The target is a MarR family winged helix-turn-helix transcriptional regulator from Demequina.

Target sequence: MTSRTDHLADVATAAISVARKIQSVPFDDPGIVPLCHLDRIVIRHIDRFPGLQPSEVAADLGLQASNTSTAIRSLTRLGLVEKRTDGADRRAKHLHLTAAGEDVGRRVRGEWAALLDPLVSSDEDAATLARALVALDDALNRHVGSHGALGPDHTEPGAQASTSVTPS

Starting nanobody, numbered sequentially along its chain: QVQLQESGGGLVQSGGSLRLSCAASRNIRSIYEVGWYRQAPGNQRELVASINAYGFTDYVDSVKGRFTISRDIAENTVYLQMNSLNPEDTAVYYCKGVRSPSGLGGDYWGKGTQVTVSS

Here is the predicted structure of the unmutated complex.
Amino acid sequence: MTSRTDHLADVATAAISVARKIQSVPFDDPGIVPLCHLDRIVIRHIDRFPGLQPSEVAADLGLQASNTSTAIRSLTRLGLVEKRTDGADRRAKHLHLTAAGEDVGRRVRGEWAALLDPLVSSDEDAATLARALVALDDALNRHVGSHGALGPDHTEPGAQASTSVTPS
Amino acid sequence: QVQLQESGGGLVQSGGSLRLSCAASRNIRSIYEVGWYRQAPGNQRELVASINAYGFTDYVDSVKGRFTISRDIAENTVYLQMNSLNPEDTAVYYCKGVRSPSGLGGDYWGKGTQVTVSS
């Protein structure tokens, strides 16, 4: 019988391995400009939650501030992200996708779905996987919020694991 | 800014049903989590049910099987269907929105709606 300790270690190892393998697969869609792995995650997050500040994106994704800034600059240079002055604080820069960014975000989502579609056999299995991973990501976000930043800054491409931080 | 407005509260007999609505001033797909909380007199506000941006729900044990949280993206509204109500469910019910997974985007609260369950 496999112990709880063994199961938890397997969860961590598998999550890291799955993330690296997903990041290693090139996109087929020629309508997607070349994006590094971090840019793909950041554009998806801005697509889902428009109007966040860069620090909030970094916190939501468990990223170092420098890596987040680099991704946002890259996406802005590509014409995919823009900064707006929303609300009363004119110094606060709120991130939104441009029309081109929305199109790229949709295409990135499509590429990841197309990758996984033949690999996950049923709708029920897909929902189960998504629920478990999102729940763990949320729990890690709450843990990091009470114990400090998640993980050290990594210099290797594709080493980033995203996390969510719950409200505190 | 996100504004949340609750409606659907009222007086109902034990065993009855009510449906609460939480209408949002912005697209609820862009709100990471919406939750219903309740506060009875003399008690602290407690979570009742939540639904996140991925559609996953959670419930406090005392309402499982009786309450259902759902959302209607076209109507920009989150619902709490409350069945088999009992007097212990009497409280002011509040809708809370969490802007993003980290919570740094802020929390938004509605004004609350009274639910009273008579014996």

All structures here are model-generated, and the binding effects are predicted from them rather than measured.

The first candidate carries Y54A/L104F, and its predicted effect on binding is to weaken it greatly. In the starting binder, Tyr54 of CDR2 lies against the target's Arg48 and Val134, while Leu104 of CDR3 rests on the target's Ala59. The pair strips a ring from one contact and adds bulk at the other. Either could be responsible, and the variant cannot be placed reliably on the target. Both mutations are dropped.

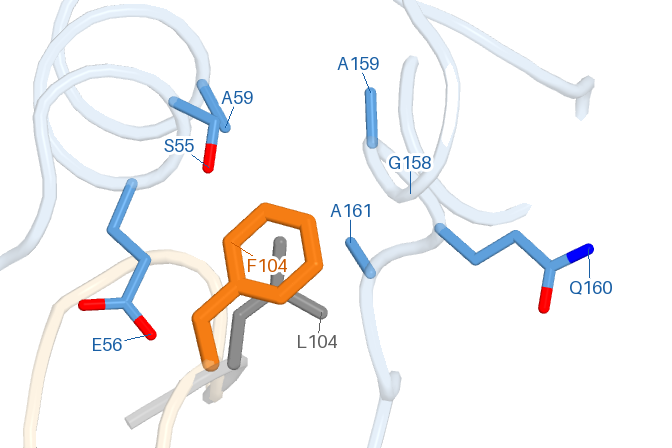
L104F near target Ser55, Glu56 and Ala59, with the old side chain in gray, the new one in orange and target residues in blue. Here and below, any dashes link polar atoms that lie close in one sampled model; the discussion ignores those that don't recur across predictions.

The S30Y variant is set against the starting design, and its predicted binding is about the same. Serine and tyrosine at this CDR1 position both lean on the target's Pro50. An aromatic ring can stack well against proline, but here it finds no additional partner. Ser30 stays.

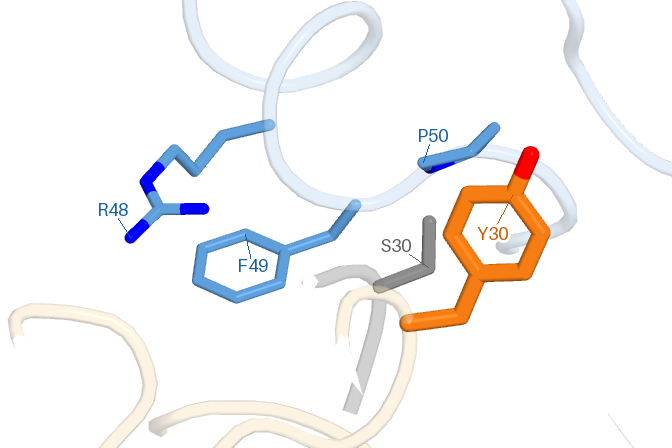
S30Y beside target Arg48, Phe49 and Pro50.

Modeling suggests that, with G105N, the binder retains its affinity. Gly105 in CDR3 only grazes the target's Glu56, whereas asparagine settles against it. The binder also shifts, bringing its Leu104 onto the target's Ser55 and Glu56. The extra contact yields no clear benefit, perhaps because covering polar groups costs about as much as it returns, so Gly105 remains.

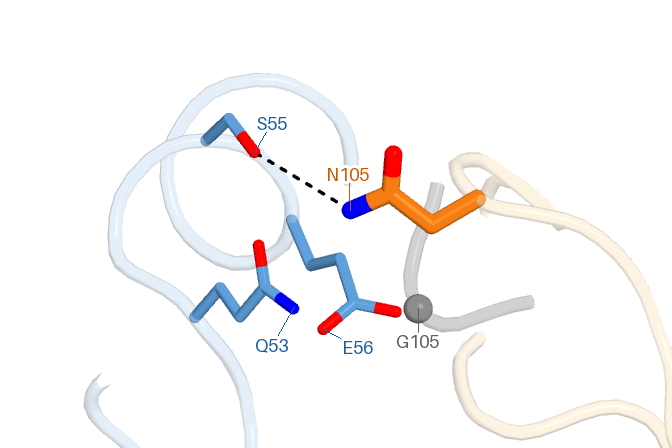
G105N near target Gln53, Ser55 and Glu56, with the old binder laid onto the new pose.

In this binder, Y54W/S100A/G103L/D107L is predicted to reduce binding. No dependable bound structure emerges, leaving only the old contacts as a guide. In CDR3, Ser100 touches the target's Leu52 and hydrogen-bonds to its Asp60, and alanine has no hydroxyl to offer that carboxylate. Trp54 may also fit poorly against the target's Arg48 and Val134. The binder's Gly103 and Asp107 have little contact to lose, though leucines could reshape the loop. None of the four is kept.

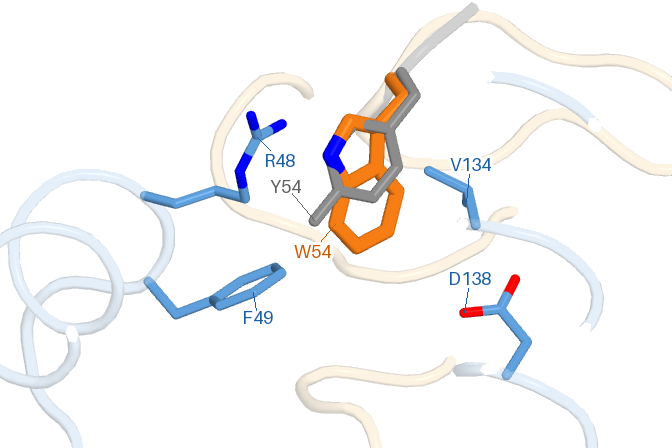
Y54W among target Arg48, Phe49, Val134 and Asp138.

In terms of predicted binding, S30Y/I31L leaves the binder on par with the starting design. Tyr30 again takes over serine's contact with the target's Pro50. Next door in CDR1, Ile31 brushes the target's Phe49, while leucine makes no lasting contact, so little is gained or lost. The starting sequence is still the best design so far.

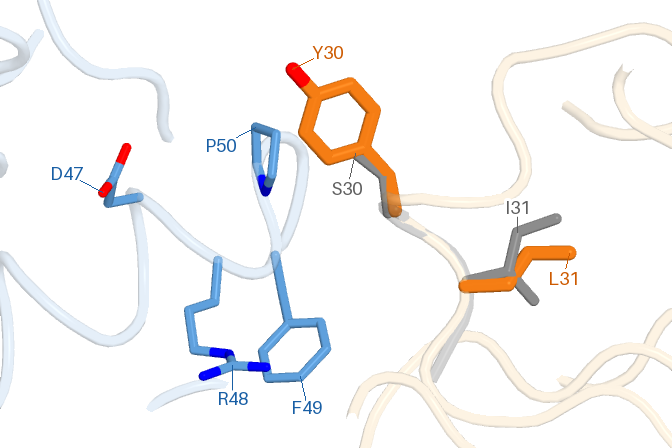
S30Y/I31L alongside target Asp47, Arg48, Phe49 and Pro50.

What F56W/S102T is expected to do to binding is weaken it. Phe56 in CDR2 covers Ala130, Arg131 and Val134 on a target helix. Ser102 in CDR3 sits against the target's Ala59 and Asp60, hydrogen-bonding to the aspartate through both backbone and side chain. Each mutation keeps the chemistry but adds bulk, so one of these sites may be short of room, although the variant's placement is too uncertain to tell. The candidate is set aside.

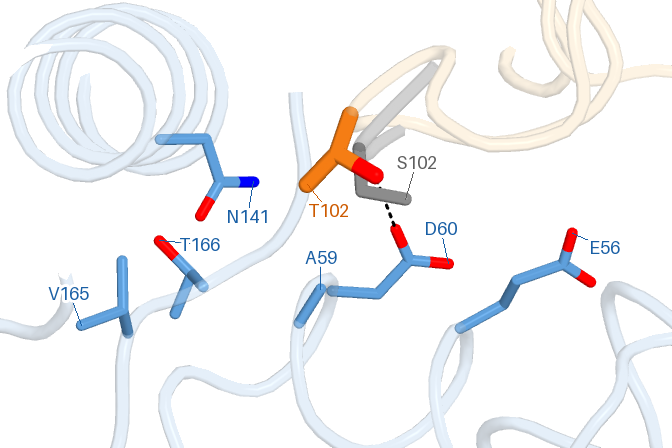
S102T near target Glu56, Ala59, Asp60 and Asn141.

Compared with the starting design, the S30E/G103R variant is predicted to bind better. Glu30 keeps the contact with the target's Pro50. In CDR3, where Gly103 only skims the target's Asp60, arginine reaches out to form a salt bridge with the target's Asp138 and lies along its Arg142, despite their like charges. The binder's Leu104 also gains contact with the target's Glu56. The salt bridge is a plausible source of the gain, but the two mutations are not separated here. Both are carried forward.

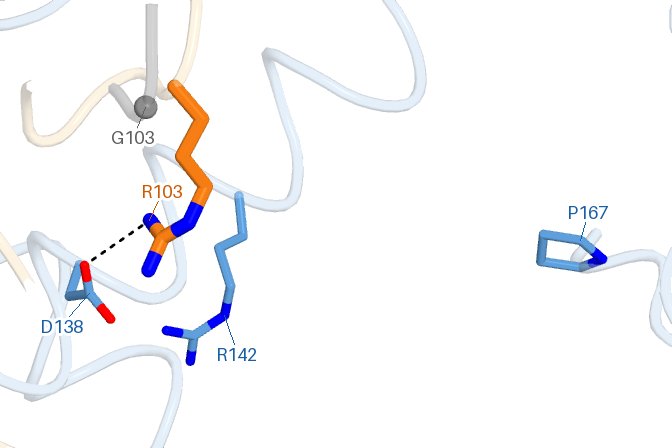
G103R with target Asp138, Arg142 and Pro167.

Upon E30Y, modeling suggests, the binder gains affinity over the best design so far. Both side chains rest on the target's Pro50, but the binder repositions, and its Arg99 in CDR3 trades a hydrogen bond to the Pro50 backbone for a salt bridge with the target's Glu56. Since tyrosine is no better than serine in the starting design, the gain may come from removing glutamate, or may depend on having Arg103 in the binder. Tyr30 is kept alongside Arg103.

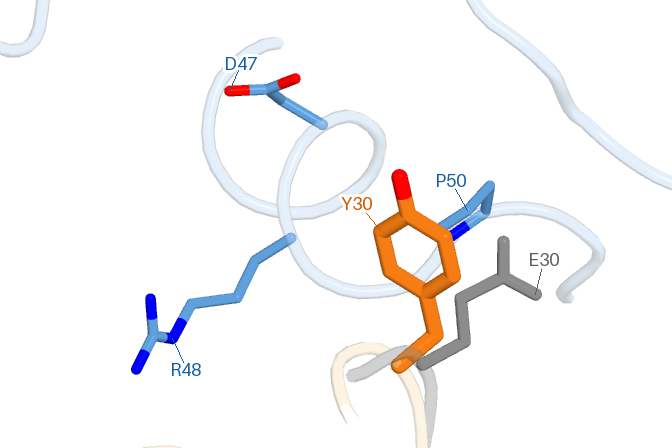
E30Y near target Asp47, Arg48 and Pro50, with the old binder laid onto the new pose.

In this background, Y32H reduces predicted binding. Tyr32 in CDR1 lies against the target's Phe49 and Asp138 and hydrogen-bonds to the latter. Histidine preserves that bond and the Phe49 contact but no longer fits closely against Asp138. The binder also moves, and its Arg99 loses the salt bridge to the target's Glu56. The larger ring thus seems to contribute something beyond a hydrogen bond, and Tyr32 stays.

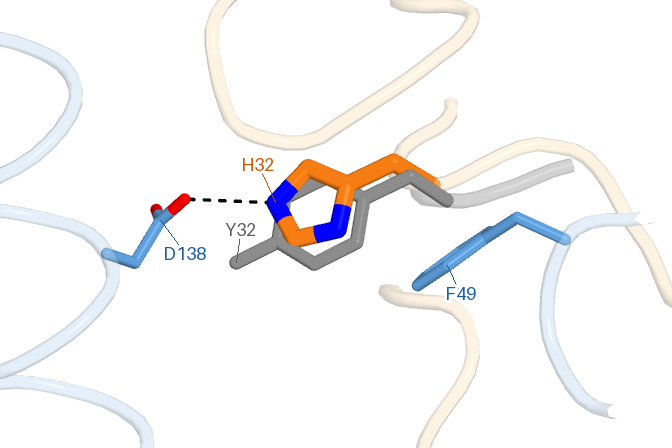
Y32H with target Phe49 and Asp138.

As far as computed binding goes, I31L/G55D puts the binder level with the best design so far. Ile31 has no regular target partner in this design, and leucine only just reaches the target's Phe49. Position 55 in CDR2 makes no stable contact as either glycine or aspartate. Although the binder shifts, both positions appear peripheral, and neither mutation is adopted.

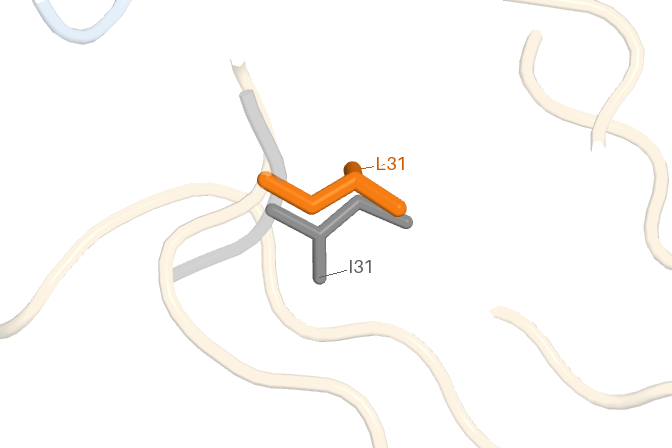
I31L, with no target residue close enough to be drawn.

The predicted effect of Y32D/S102D is to weaken binding sharply, and the variant has no convincing bound arrangement. The binder's Tyr32 hydrogen-bonds to the target's Asp138, and its Ser102 to the target's Asp60, so each mutation would bring a negative charge up to another. Asp32 also gives up the ring that meets the target's Phe49. Repulsion and lost packing are likely causes, though each position's share is unknown. The pair is rejected.

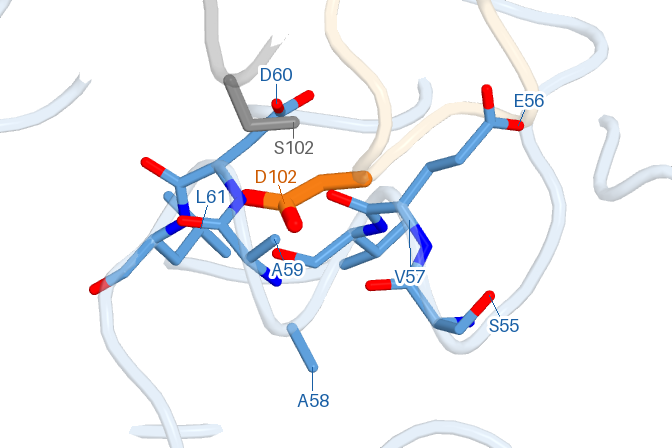
S102D near target Glu56, Ala59 and Asp60, with the variant laid onto the earlier design's pose.

The R103G/L104V variant is weighed against the best design so far, and its predicted binding is far inferior. Glycine at 103 loses the salt bridge to the target's Asp138 and the contact with its Arg142, and the binder changes position. Val104 still meets the target's Ala59, as leucine does. This points toward the missing arginine, although the shorter, branched valine may also disturb CDR3. Arg103 and Leu104 are retained.

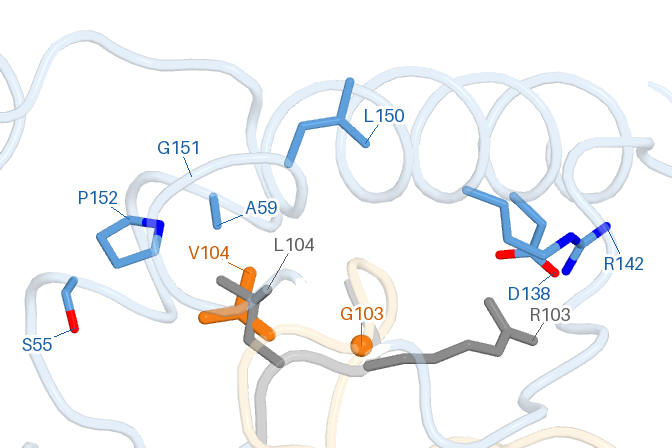
R103G/L104V among target Ser55, Ala59, Asp138 and Arg142.

Modeling indicates that, with N52G/Y108P, the binder loses much of its affinity. Asn52 in CDR2 only brushes the target's Val134, and Tyr108 at the end of CDR3 has no consistent partner, so direct contacts do not explain the drop. Glycine loosens a backbone and proline constrains it, so either might distort a binding loop, but there is no trustworthy model of the complex to check. Neither is kept.

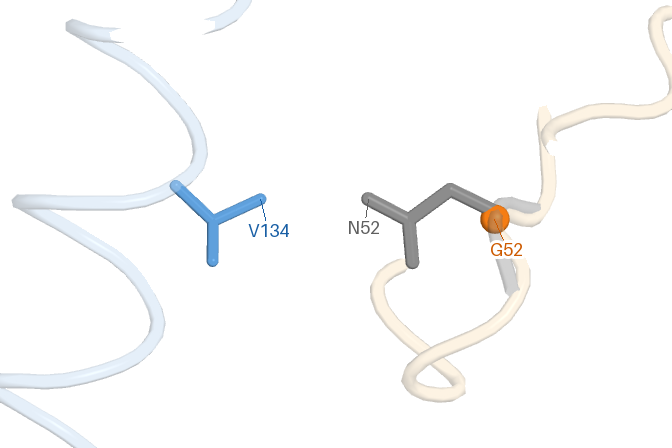
N52G near target Val134, with the variant laid onto the earlier design's pose.

In this binder, R29K/I31L/V98I/D107Q is predicted to boost binding. Positions 29 in CDR1 and 98 in CDR3 lack stable target contacts before and after, and Leu31 lightly touches the target's Phe49. Unlike Asp107, Gln107 forms a backbone-to-backbone hydrogen bond with the target's Pro152. As the binder shifts, its Arg99 gives up the salt bridge to the target's Glu56 and regains the bond to the target's Pro50 backbone. Because Gln107 bonds through its main chain, the gain may reflect how CDR3 sits, and no single mutation can be credited. All four are carried forward.

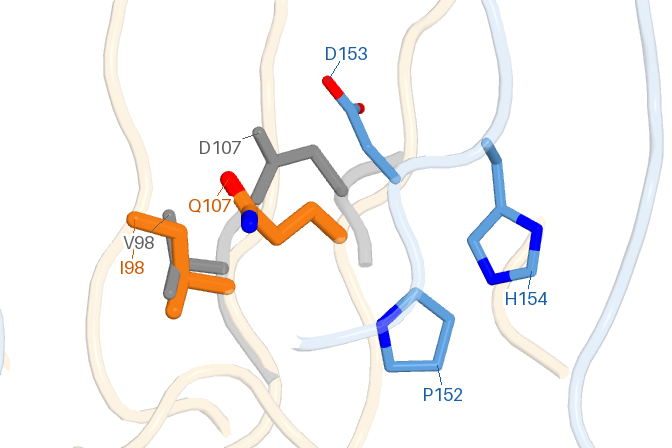
V98I/D107Q with target Pro152, Asp153 and His154.

In terms of predicted binding, A53S/S100G makes the binder inferior to the best design so far. Ala53 in CDR2 touches the target's Phe49 and bonds to its Arg48 through the binder's backbone, and serine keeps both partners. Gly100, however, loses Ser100's contact with the target's Leu52 and its hydrogen bond to the target's Asp60, which is probably the larger cost. Elsewhere, the binder's Thr57 loses a backbone hydrogen bond to the target's Arg131, while its Tyr108 gains a hydrogen bond to the target's His154. The pair is dropped.

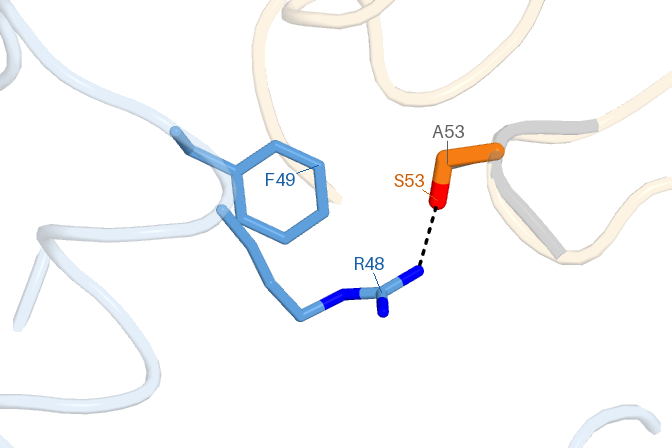
A53S beside target Arg48 and Phe49.

The best design overall carries R29K/S30Y/I31L/V98I/G103R/D107Q. It is predicted to bind far better than the starting nanobody, with moderate confidence in the modeled interface.

Final sequence: QVQLQESGGGLVQSGGSLRLSCAASRNIKYLYEVGWYRQAPGNQRELVASINAYGFTDYVDSVKGRFTISRDIAENTVYLQMNSLNPEDTAVYYCKGIRSPSRLGGQYWGKGTQVTVSS

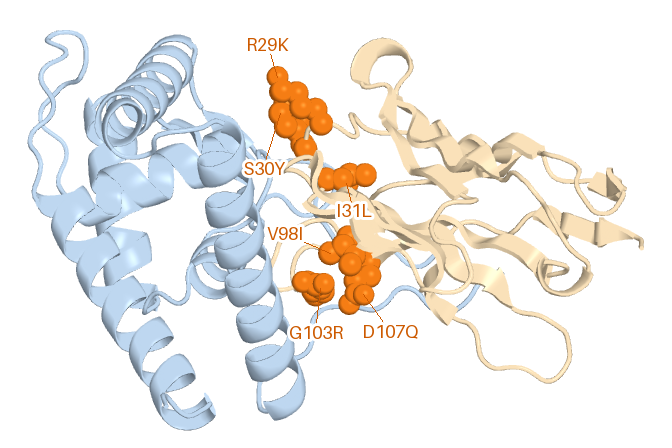
The whole final complex, with the target in pale blue, the binder in pale orange and side chains that differ from the start as orange spheres.

The predictions favor a binder that meets the target's Asp60 and Asp138 with hydrogen-bond donors or positive charge. Small hydroxyl side chains at binder positions 100 and 102 serve Asp60, with Pro101 between them resting on the target's His45 and Phe49. The binder's Tyr32 and Arg103 serve Asp138, the tyrosine also reaching Phe49. In CDR2, the rings of Tyr54 and Phe56 cover the surface around the target's Val134, while in CDR3 Leu104 covers the target's Ala59 and the Gln107 backbone bonds to its Pro152. Against the target's Pro50, tyrosine is preferred to glutamate at binder position 30.

The predictions disfavor histidine at binder position 32. On the less direct evidence of combined mutations, they also argue against acidic residues facing the two target aspartates, against removing the binder's Tyr54 ring, Ser100 hydroxyl or Arg103 side chain, against enlarging its residues at 54, 56, 102 and 104, and against glycine at 52 together with proline at 108.